Mutating a nanobody against a peptidyl-prolyl cis-trans isomerase

The starting design was a 117-residue nanobody that could not be placed reliably on its target, a peptidyl-prolyl cis-trans isomerase. All structures, and the effect of every mutation on binding, were computed rather than measured. Residues are numbered sequentially along each chain, not by an antibody scheme.

Target: MTRAIMETSKGTINLDLFDQDAPKTVENFVKLSKDGFYDDLSFHRVIPNFMVQGGCPLGTGTGGPGYKIKCEINDNAHEAGSLSMAHAGKDTGGSQFFICHEAQPHLDGIHTVFGKTEDMDVVNQIAKGDKIVSVKIED

Starting nanobody: EVQLVESGGGLVQPGGSLTLSCAASGFTFSTFIMAWYRQAPGKKRELVAYILRNGIGYYMKSVKGRFTISRDNAKNSVYLQMNSLRAEDTAVYYCAAVLTSEGLRYWGQGTLVTVSS

The two are predicted to dock like this:
Amino acid sequence: MTRAIMETSKGTINLDLFDQDAPKTVENFVKLSKDGFYDDLSFHRVIPNFMVQGGCPLGTGTGGPGYKIKCEINDNAHEAGSLSMAHAGKDTGGSQFFICHEAQPHLDGIHTVFGKTEDMDVVNQIAKGDKIVSVKIED
Amino acid sequence: EVQLVESGGGLVQPGGSLTLSCAASGFTFSTFIMAWYRQAPGKKRELVAYILRNGIGYYMKSVKGRFTISRDNAKNSVYLQMNSLRAEDTAVYYCAAVLTSEGLRYWGQGTLVTVSS
Repeated sequence: MTRAIMETSKGTINLDLFDQDAPKTVENFVKLSKDGFYDDLSFHRVIPNFMVQGGCPLGTGTGGPGYKIKCEINDNAHEAGSLSMAHAGKDTGGSQFFICHEAQPHLDGIHTVFGKTEDMDVVNQIAKGDKIVSVKIED
Repeated sequence: EVQLVESGGGLVQPGGSLTLSCAASGFTFSTFIMAWYRQAPGKKRELVAYILRNGIGYYMKSVKGRFTISRDNAKNSVYLQMNSLRAEDTAVYYCAAVLTSEGLRYWGQGTLVTVSS
């Protein structure tokens, strides 16, 4: 199981990535992380009791890596700490992701859940404008 | 004072090439993501390509394989090599500097590229 260490301006978020359940989504996230794509990007959309969203290179929510990936819908539910792919409709995800504050069952079957963290103390402190310092990949 | 000054625009035939340059001053160039946008007549300004601090470039689908973005941090400059130009590439091209963690975005004045027979 691939792991990512996301350093943020509020602390470290350790992510377990579901490379068996969402192989192309995980591959994309790993590649962008190793390229330094996420370095110094902001969490541009934070909604209390819902999620924190980041990974837009332009900080506006309209940016991405110049390509789209297909959704890899699987049996992982949106729970507290779930890492899921943001999109503007089926098969439109690119670089943007969100981490859930709490269960969001209405998103199950719509977004690709591709990882999870237990570091909810950090996730719950992230406010709009906080930054991703780096994302390092293990294994 | 922050300045981004584009140059290299002009008239070129379809299939031709141009190199755009953008010279930056008034900020710490090496800490910014640099981007090229374009605006065709009657259309919204659209992203073309951008380049990370470490020199890795990303491209919109419409230009991937034809355009190459590069930067020279020692010269505070970013470049757009445009090959295999098409009529639909006709636009004013704008240089932009972005530091999202600080909410900073700077724009140049633009340089016109016309692709016509």

Each mutant was built on and compared with the best design so far, called the parent. In models of the complex, the first, T100W in the binder's CDR3 loop, bound less favorably. Tryptophan added considerable bulk, but neither design sat definitely enough to show why it did worse.

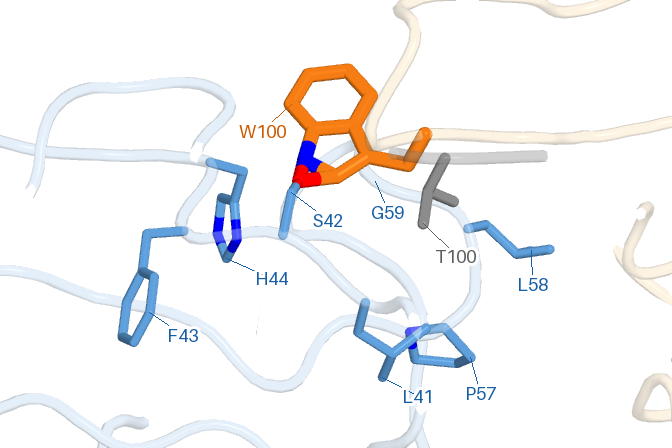
T100W near target L41, P57 and L58, with the old side chain gray, the new one orange and target residues blue. Here and below, any dashes link polar atoms that lie close in one sampled model; the text goes by what most predictions agree on, which may be fewer bonds.

Y58M, in CDR2, yielded a looser predicted binder. It exchanged an aromatic ring and hydroxyl for a flexible chain, though with both placements uncertain, no particular contact could be blamed.

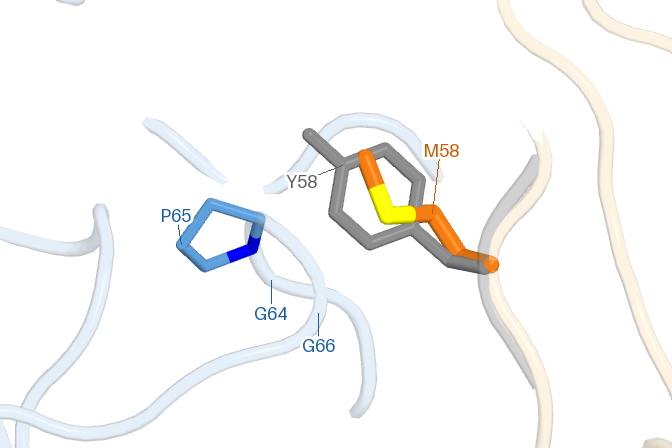
Y58M near target G64, P65 and G66, with the old binder overlaid on the new pose.

With R53Y in CDR2, predicted affinity fell. A positive charge gave way to a neutral ring, and again there were no dependable contacts to interpret.

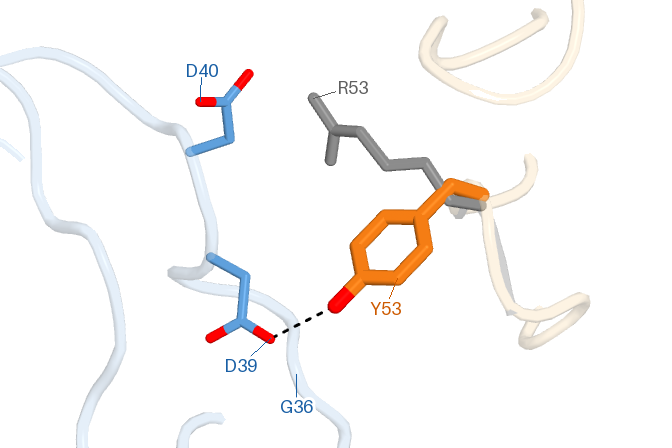
R53Y near target G36, D39 and D40.

What T100S produced in CDR3 was essentially unaltered computed binding. Removing threonine's methyl group left the placement unresolved, and the starting design remained the parent.

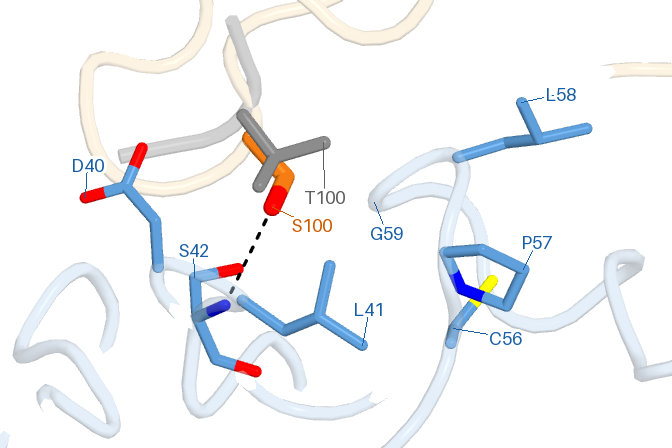
T100S near target L41, L58 and G59.

The S101Q mutant, also in CDR3, bound less favorably in the models. Glutamine is polar like serine but longer; the structures were too uncertain to explain the loss.

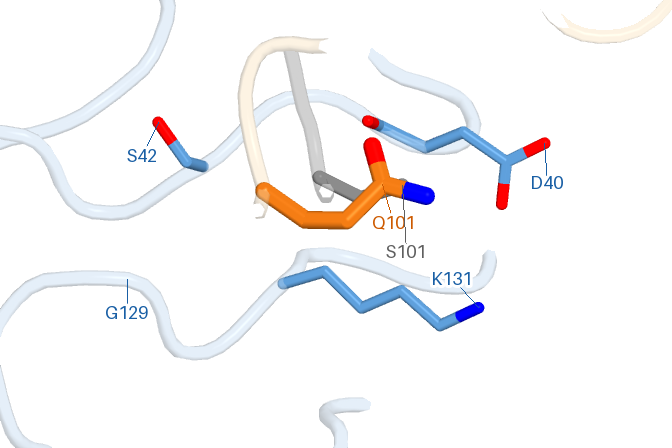
S101Q near target D40, S42 and K131.

I33R, in CDR1, yielded a far tighter predicted binder and became the parent. The nanobody now had a well-defined seat. Its arginine hydrogen-bonded to the backbone of target F37 and D39 and rested against target L41. Arginine can donate several hydrogen bonds to backbone carbonyls, whereas isoleucine's side chain donates none, and this probably anchored the complex.

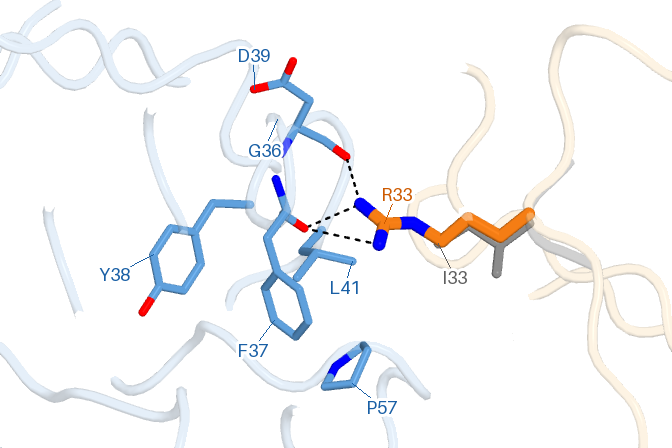
I33R near target F37, D39 and L41.

When E102K went into CDR3, predicted affinity rose, and the mutation was kept. Neither residue touched the target consistently. Elsewhere, binder R53 gained a salt bridge to target D40, binder Y58 met target D35, and binder Y50 moved its hydrogen bond from the backbone of target G64 to that of P57. Binder T100 lost contacts with target D40 and G59. The benefit seemed indirect, perhaps because the charge reversal suited a site bearing several aspartates.

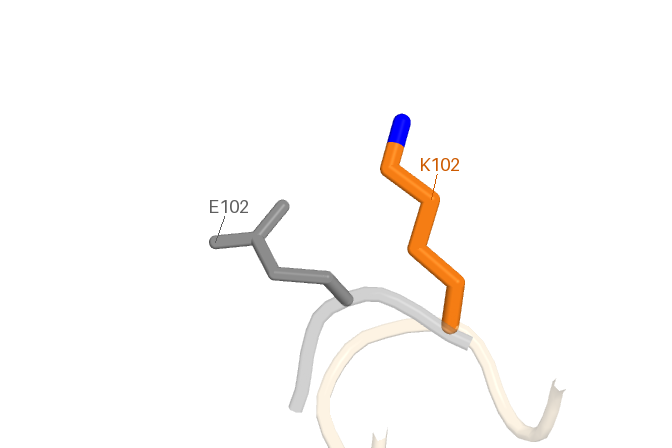
E102K, with the old binder overlaid on the new pose and no target residue close enough to draw.

T100Y, in CDR3, produced much weaker computed binding. Threonine had lain against target L41 and L58; tyrosine also reached D40, P57 and G59 and formed new hydrogen bonds. However, binder R53 lost its salt bridge and binder V98 lost contact with target L58. The ring may have disturbed its neighbors, a reminder that extra contacts at one position need not improve the whole interface.

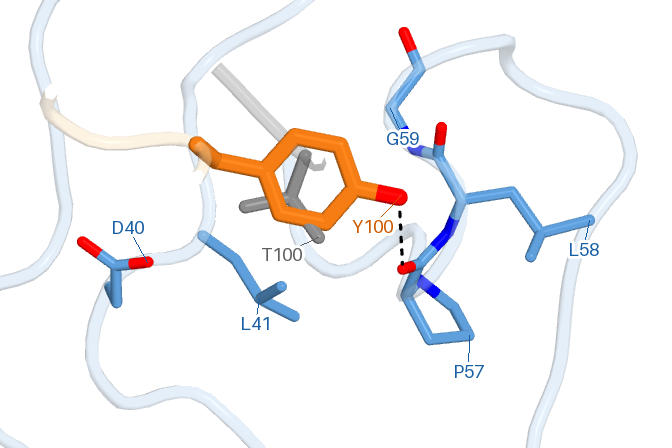
T100Y near target D40, L41, P57, L58 and G59.

In the modelled complex, the CDR2 mutant Y50L bound about as favorably as the parent, and it was not kept. Leucine preserved the packing against target F37 and P57 but lacked tyrosine's hydrogen bond to the P57 backbone. Nonpolar contact may have been enough here, although new hydrogen bonds from binder T100 and S101 could also have compensated.

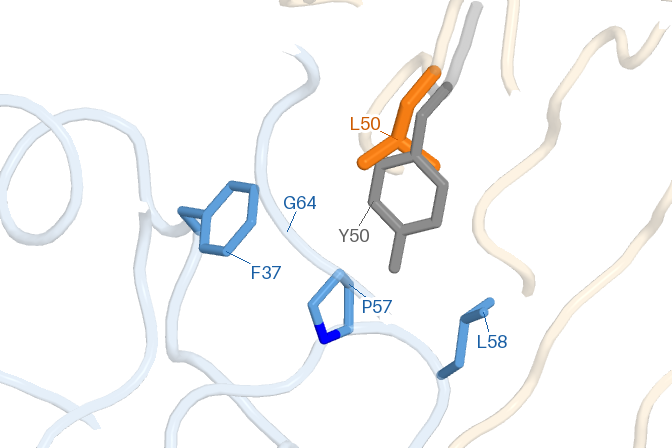
Y50L near target F37, P57 and G64.

L52K, in CDR2, yielded a far looser predicted binder. Leucine had rested on target D35 and F37, whereas the lysine mutant could no longer be placed with confidence. A nearby aspartate apparently did not make up for putting a charge beside the phenylalanine ring.

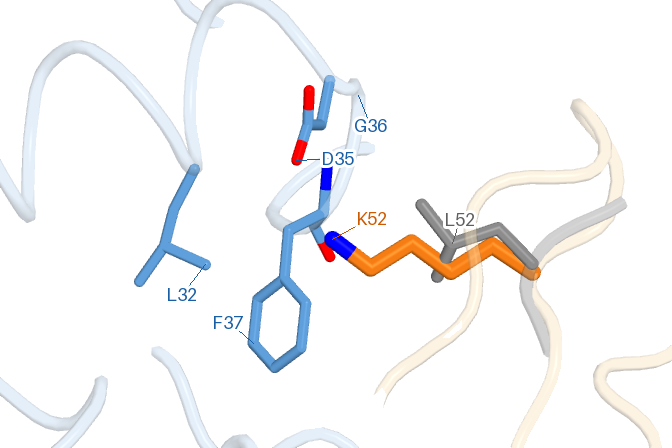
L52K near target D35 and F37, overlaid on the parent's pose.

With L52R at the same position, predicted affinity also fell sharply, and the placement again became uncertain. Both results suggested that this spot suited a compact hydrophobic side chain better than a long, positive one.

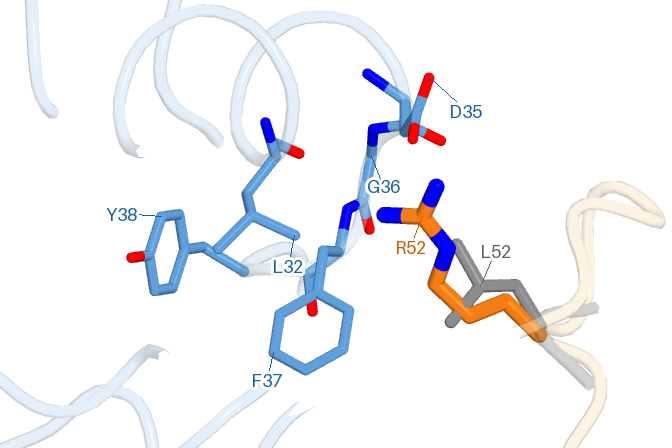
L52R near target D35, F37 and Y38, overlaid on the parent's pose.

What T100V produced in CDR3 was tighter computed binding, and it joined I33R and E102K in the parent. Valine has nearly threonine's shape, with a methyl in place of the hydroxyl. It kept the contacts with target L41 and L58 and added G59. Binder R33 and framework L47 also came against target L58, and R33 gained a hydrogen bond to the target P57 backbone, while some contacts, including binder R53's salt bridge, disappeared. A small nonpolar group probably matched the target's leucines without crowding them.

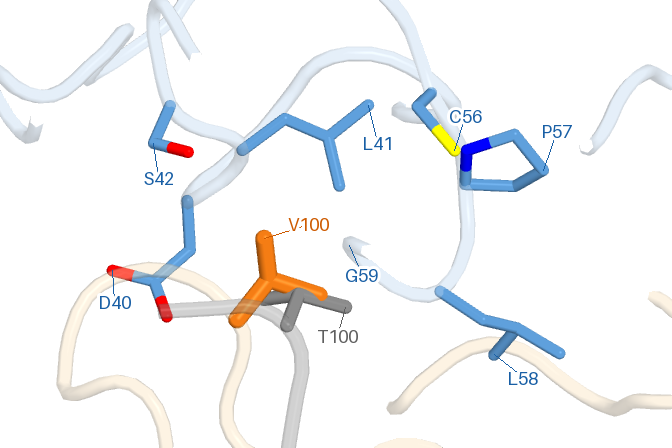
T100V near target L41, L58 and G59.

The CDR3 mutant R105E bound far less favorably in the models. Arginine had hydrogen-bonded to the backbone of target L58; glutamate found no lasting partner. Binder R33 also lost its packing with target L58, and binder M60 with target G66. Losing a hydrogen-bond donor and adding negative charge against an acidic site could both have contributed.

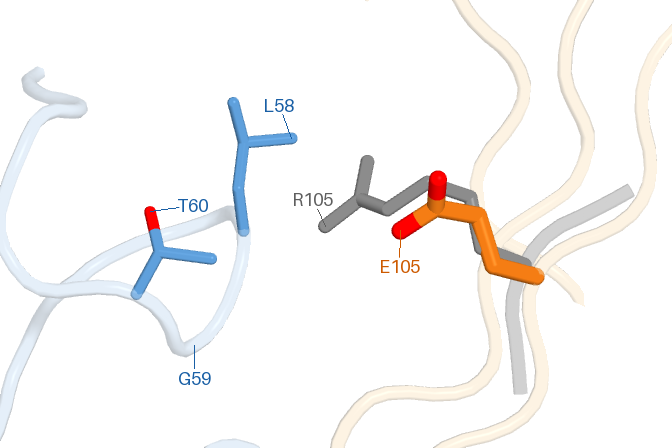
R105E near target L58, G59 and T60.

Y58E, in CDR2, yielded a much looser predicted binder. Tyrosine had nestled against target L32, F37 and P65 while hydrogen-bonding to D35. Glutamate only grazed target P65 and Y67, and binder R33 and L47 lost contacts too. A carboxylate was a poor match for this nonpolar patch and may have been repelled by target D35.

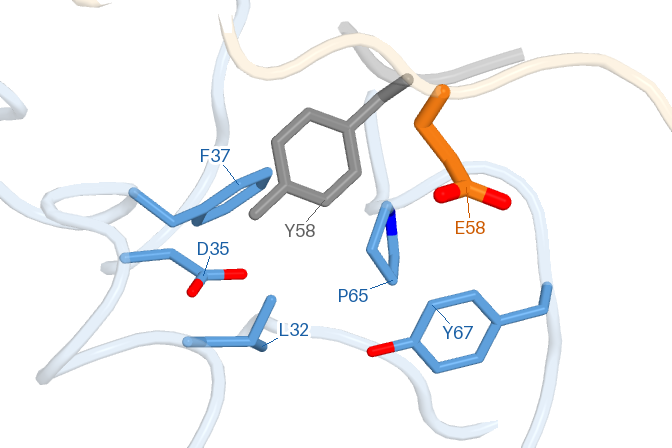
Y58E near target L32, D35, F37, P65 and Y67.

When V100E was introduced into CDR3, predicted affinity dropped steeply. Glutamate touched the same target residues as valine, L41, L58 and G59, but binder R33 lost its hold on target P57 and L58. The likely cost was stripping water from a charged group to press it against leucines.

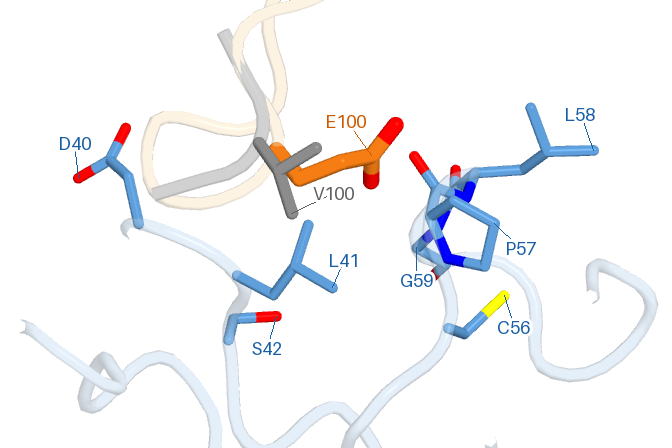
V100E near target D40, L41, L58 and G59.

Y58V, in CDR2, produced weaker computed binding. Valine still reached target P65 but gave up the packing with L32 and F37 and the hydrogen bond to D35. The penalty was milder than glutamate's. Taken with the earlier methionine mutant, this suggested that hydrophobicity alone could not replace tyrosine's ring and hydroxyl.

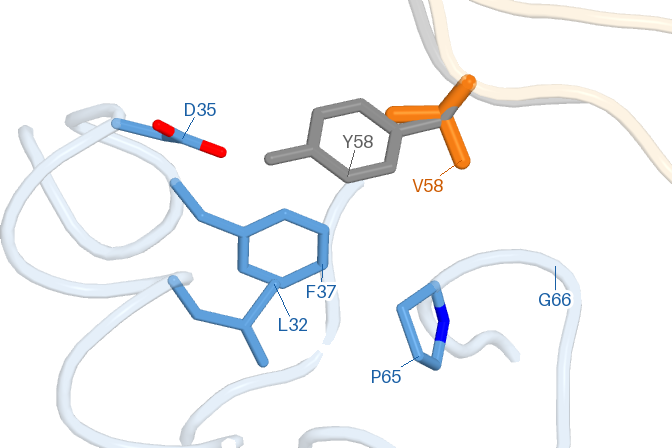
Y58V near target L32, D35, F37 and P65.

In the modelled complex, the CDR2 mutant R53K bound about as well as the parent, and it was not adopted. Arginine had only brushed target D39 and D40. Lysine formed a salt bridge with D40, but binder S101 lost a hydrogen bond to that same residue, so the changes may have cancelled.

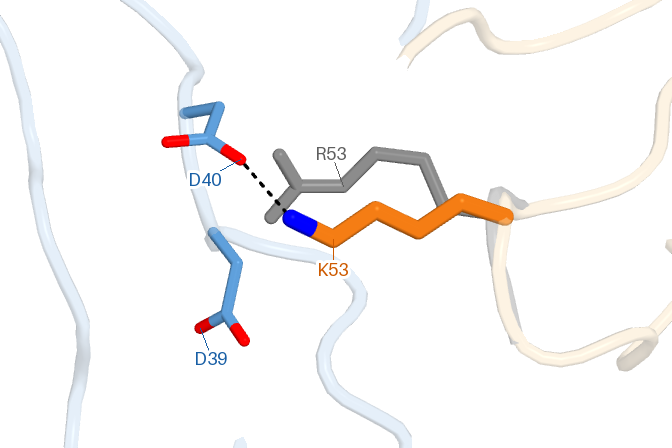
R53K near target D39 and D40.

R33M, in CDR1, yielded a far looser predicted binder. Arginine had hydrogen-bonded to the backbone of target F37, D39 and P57 and leaned on L41 and L58. Methionine merely skimmed target P57 and L58, and binder Y50 and V98 lost their packing with L58. Like the original isoleucine, it lacked side-chain donors, which pointed to arginine's polar tip as the important feature.

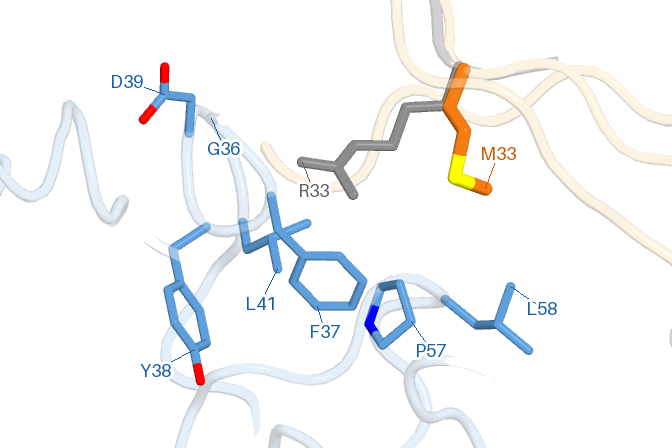
R33M near target F37, D39, L41, P57 and L58.

The best design overall carried I33R, T100V and E102K. It was predicted to bind far better than the start, through a confidently placed interface.

Final nanobody: EVQLVESGGGLVQPGGSLTLSCAASGFTFSTFRMAWYRQAPGKKRELVAYILRNGIGYYMKSVKGRFTISRDNAKNSVYLQMNSLRAEDTAVYYCAAVLVSKGLRYWGQGTLVTVSS

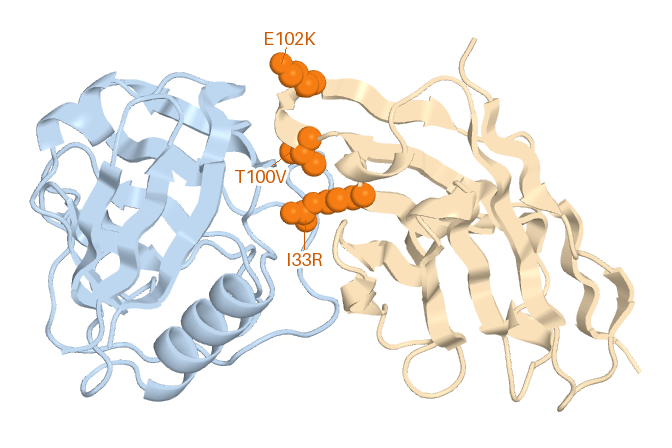
The final complex, with the target pale blue, the binder pale orange and the mutated side chains as orange spheres.

Above all, the predictions favored arginine at binder position 33, bonding to the target backbone at F37, D39 and P57, supported by binder R105 at the backbone of target L58. Around these anchors they favored well-fitted packing: tyrosine at 58 across target L32, F37 and P65 with a hydrogen bond to D35, leucine at 52 on target F37, and valine at 100 against target L41 and L58. Lysine was preferred to glutamate at 102 despite making no steady contact, while position 50 tolerated leucine and 53 tolerated lysine. The changes to avoid in the binder were large rings at 100, glutamate at 58, 100 or 105, and long positive side chains at 52, even though the target site was rich in aspartate.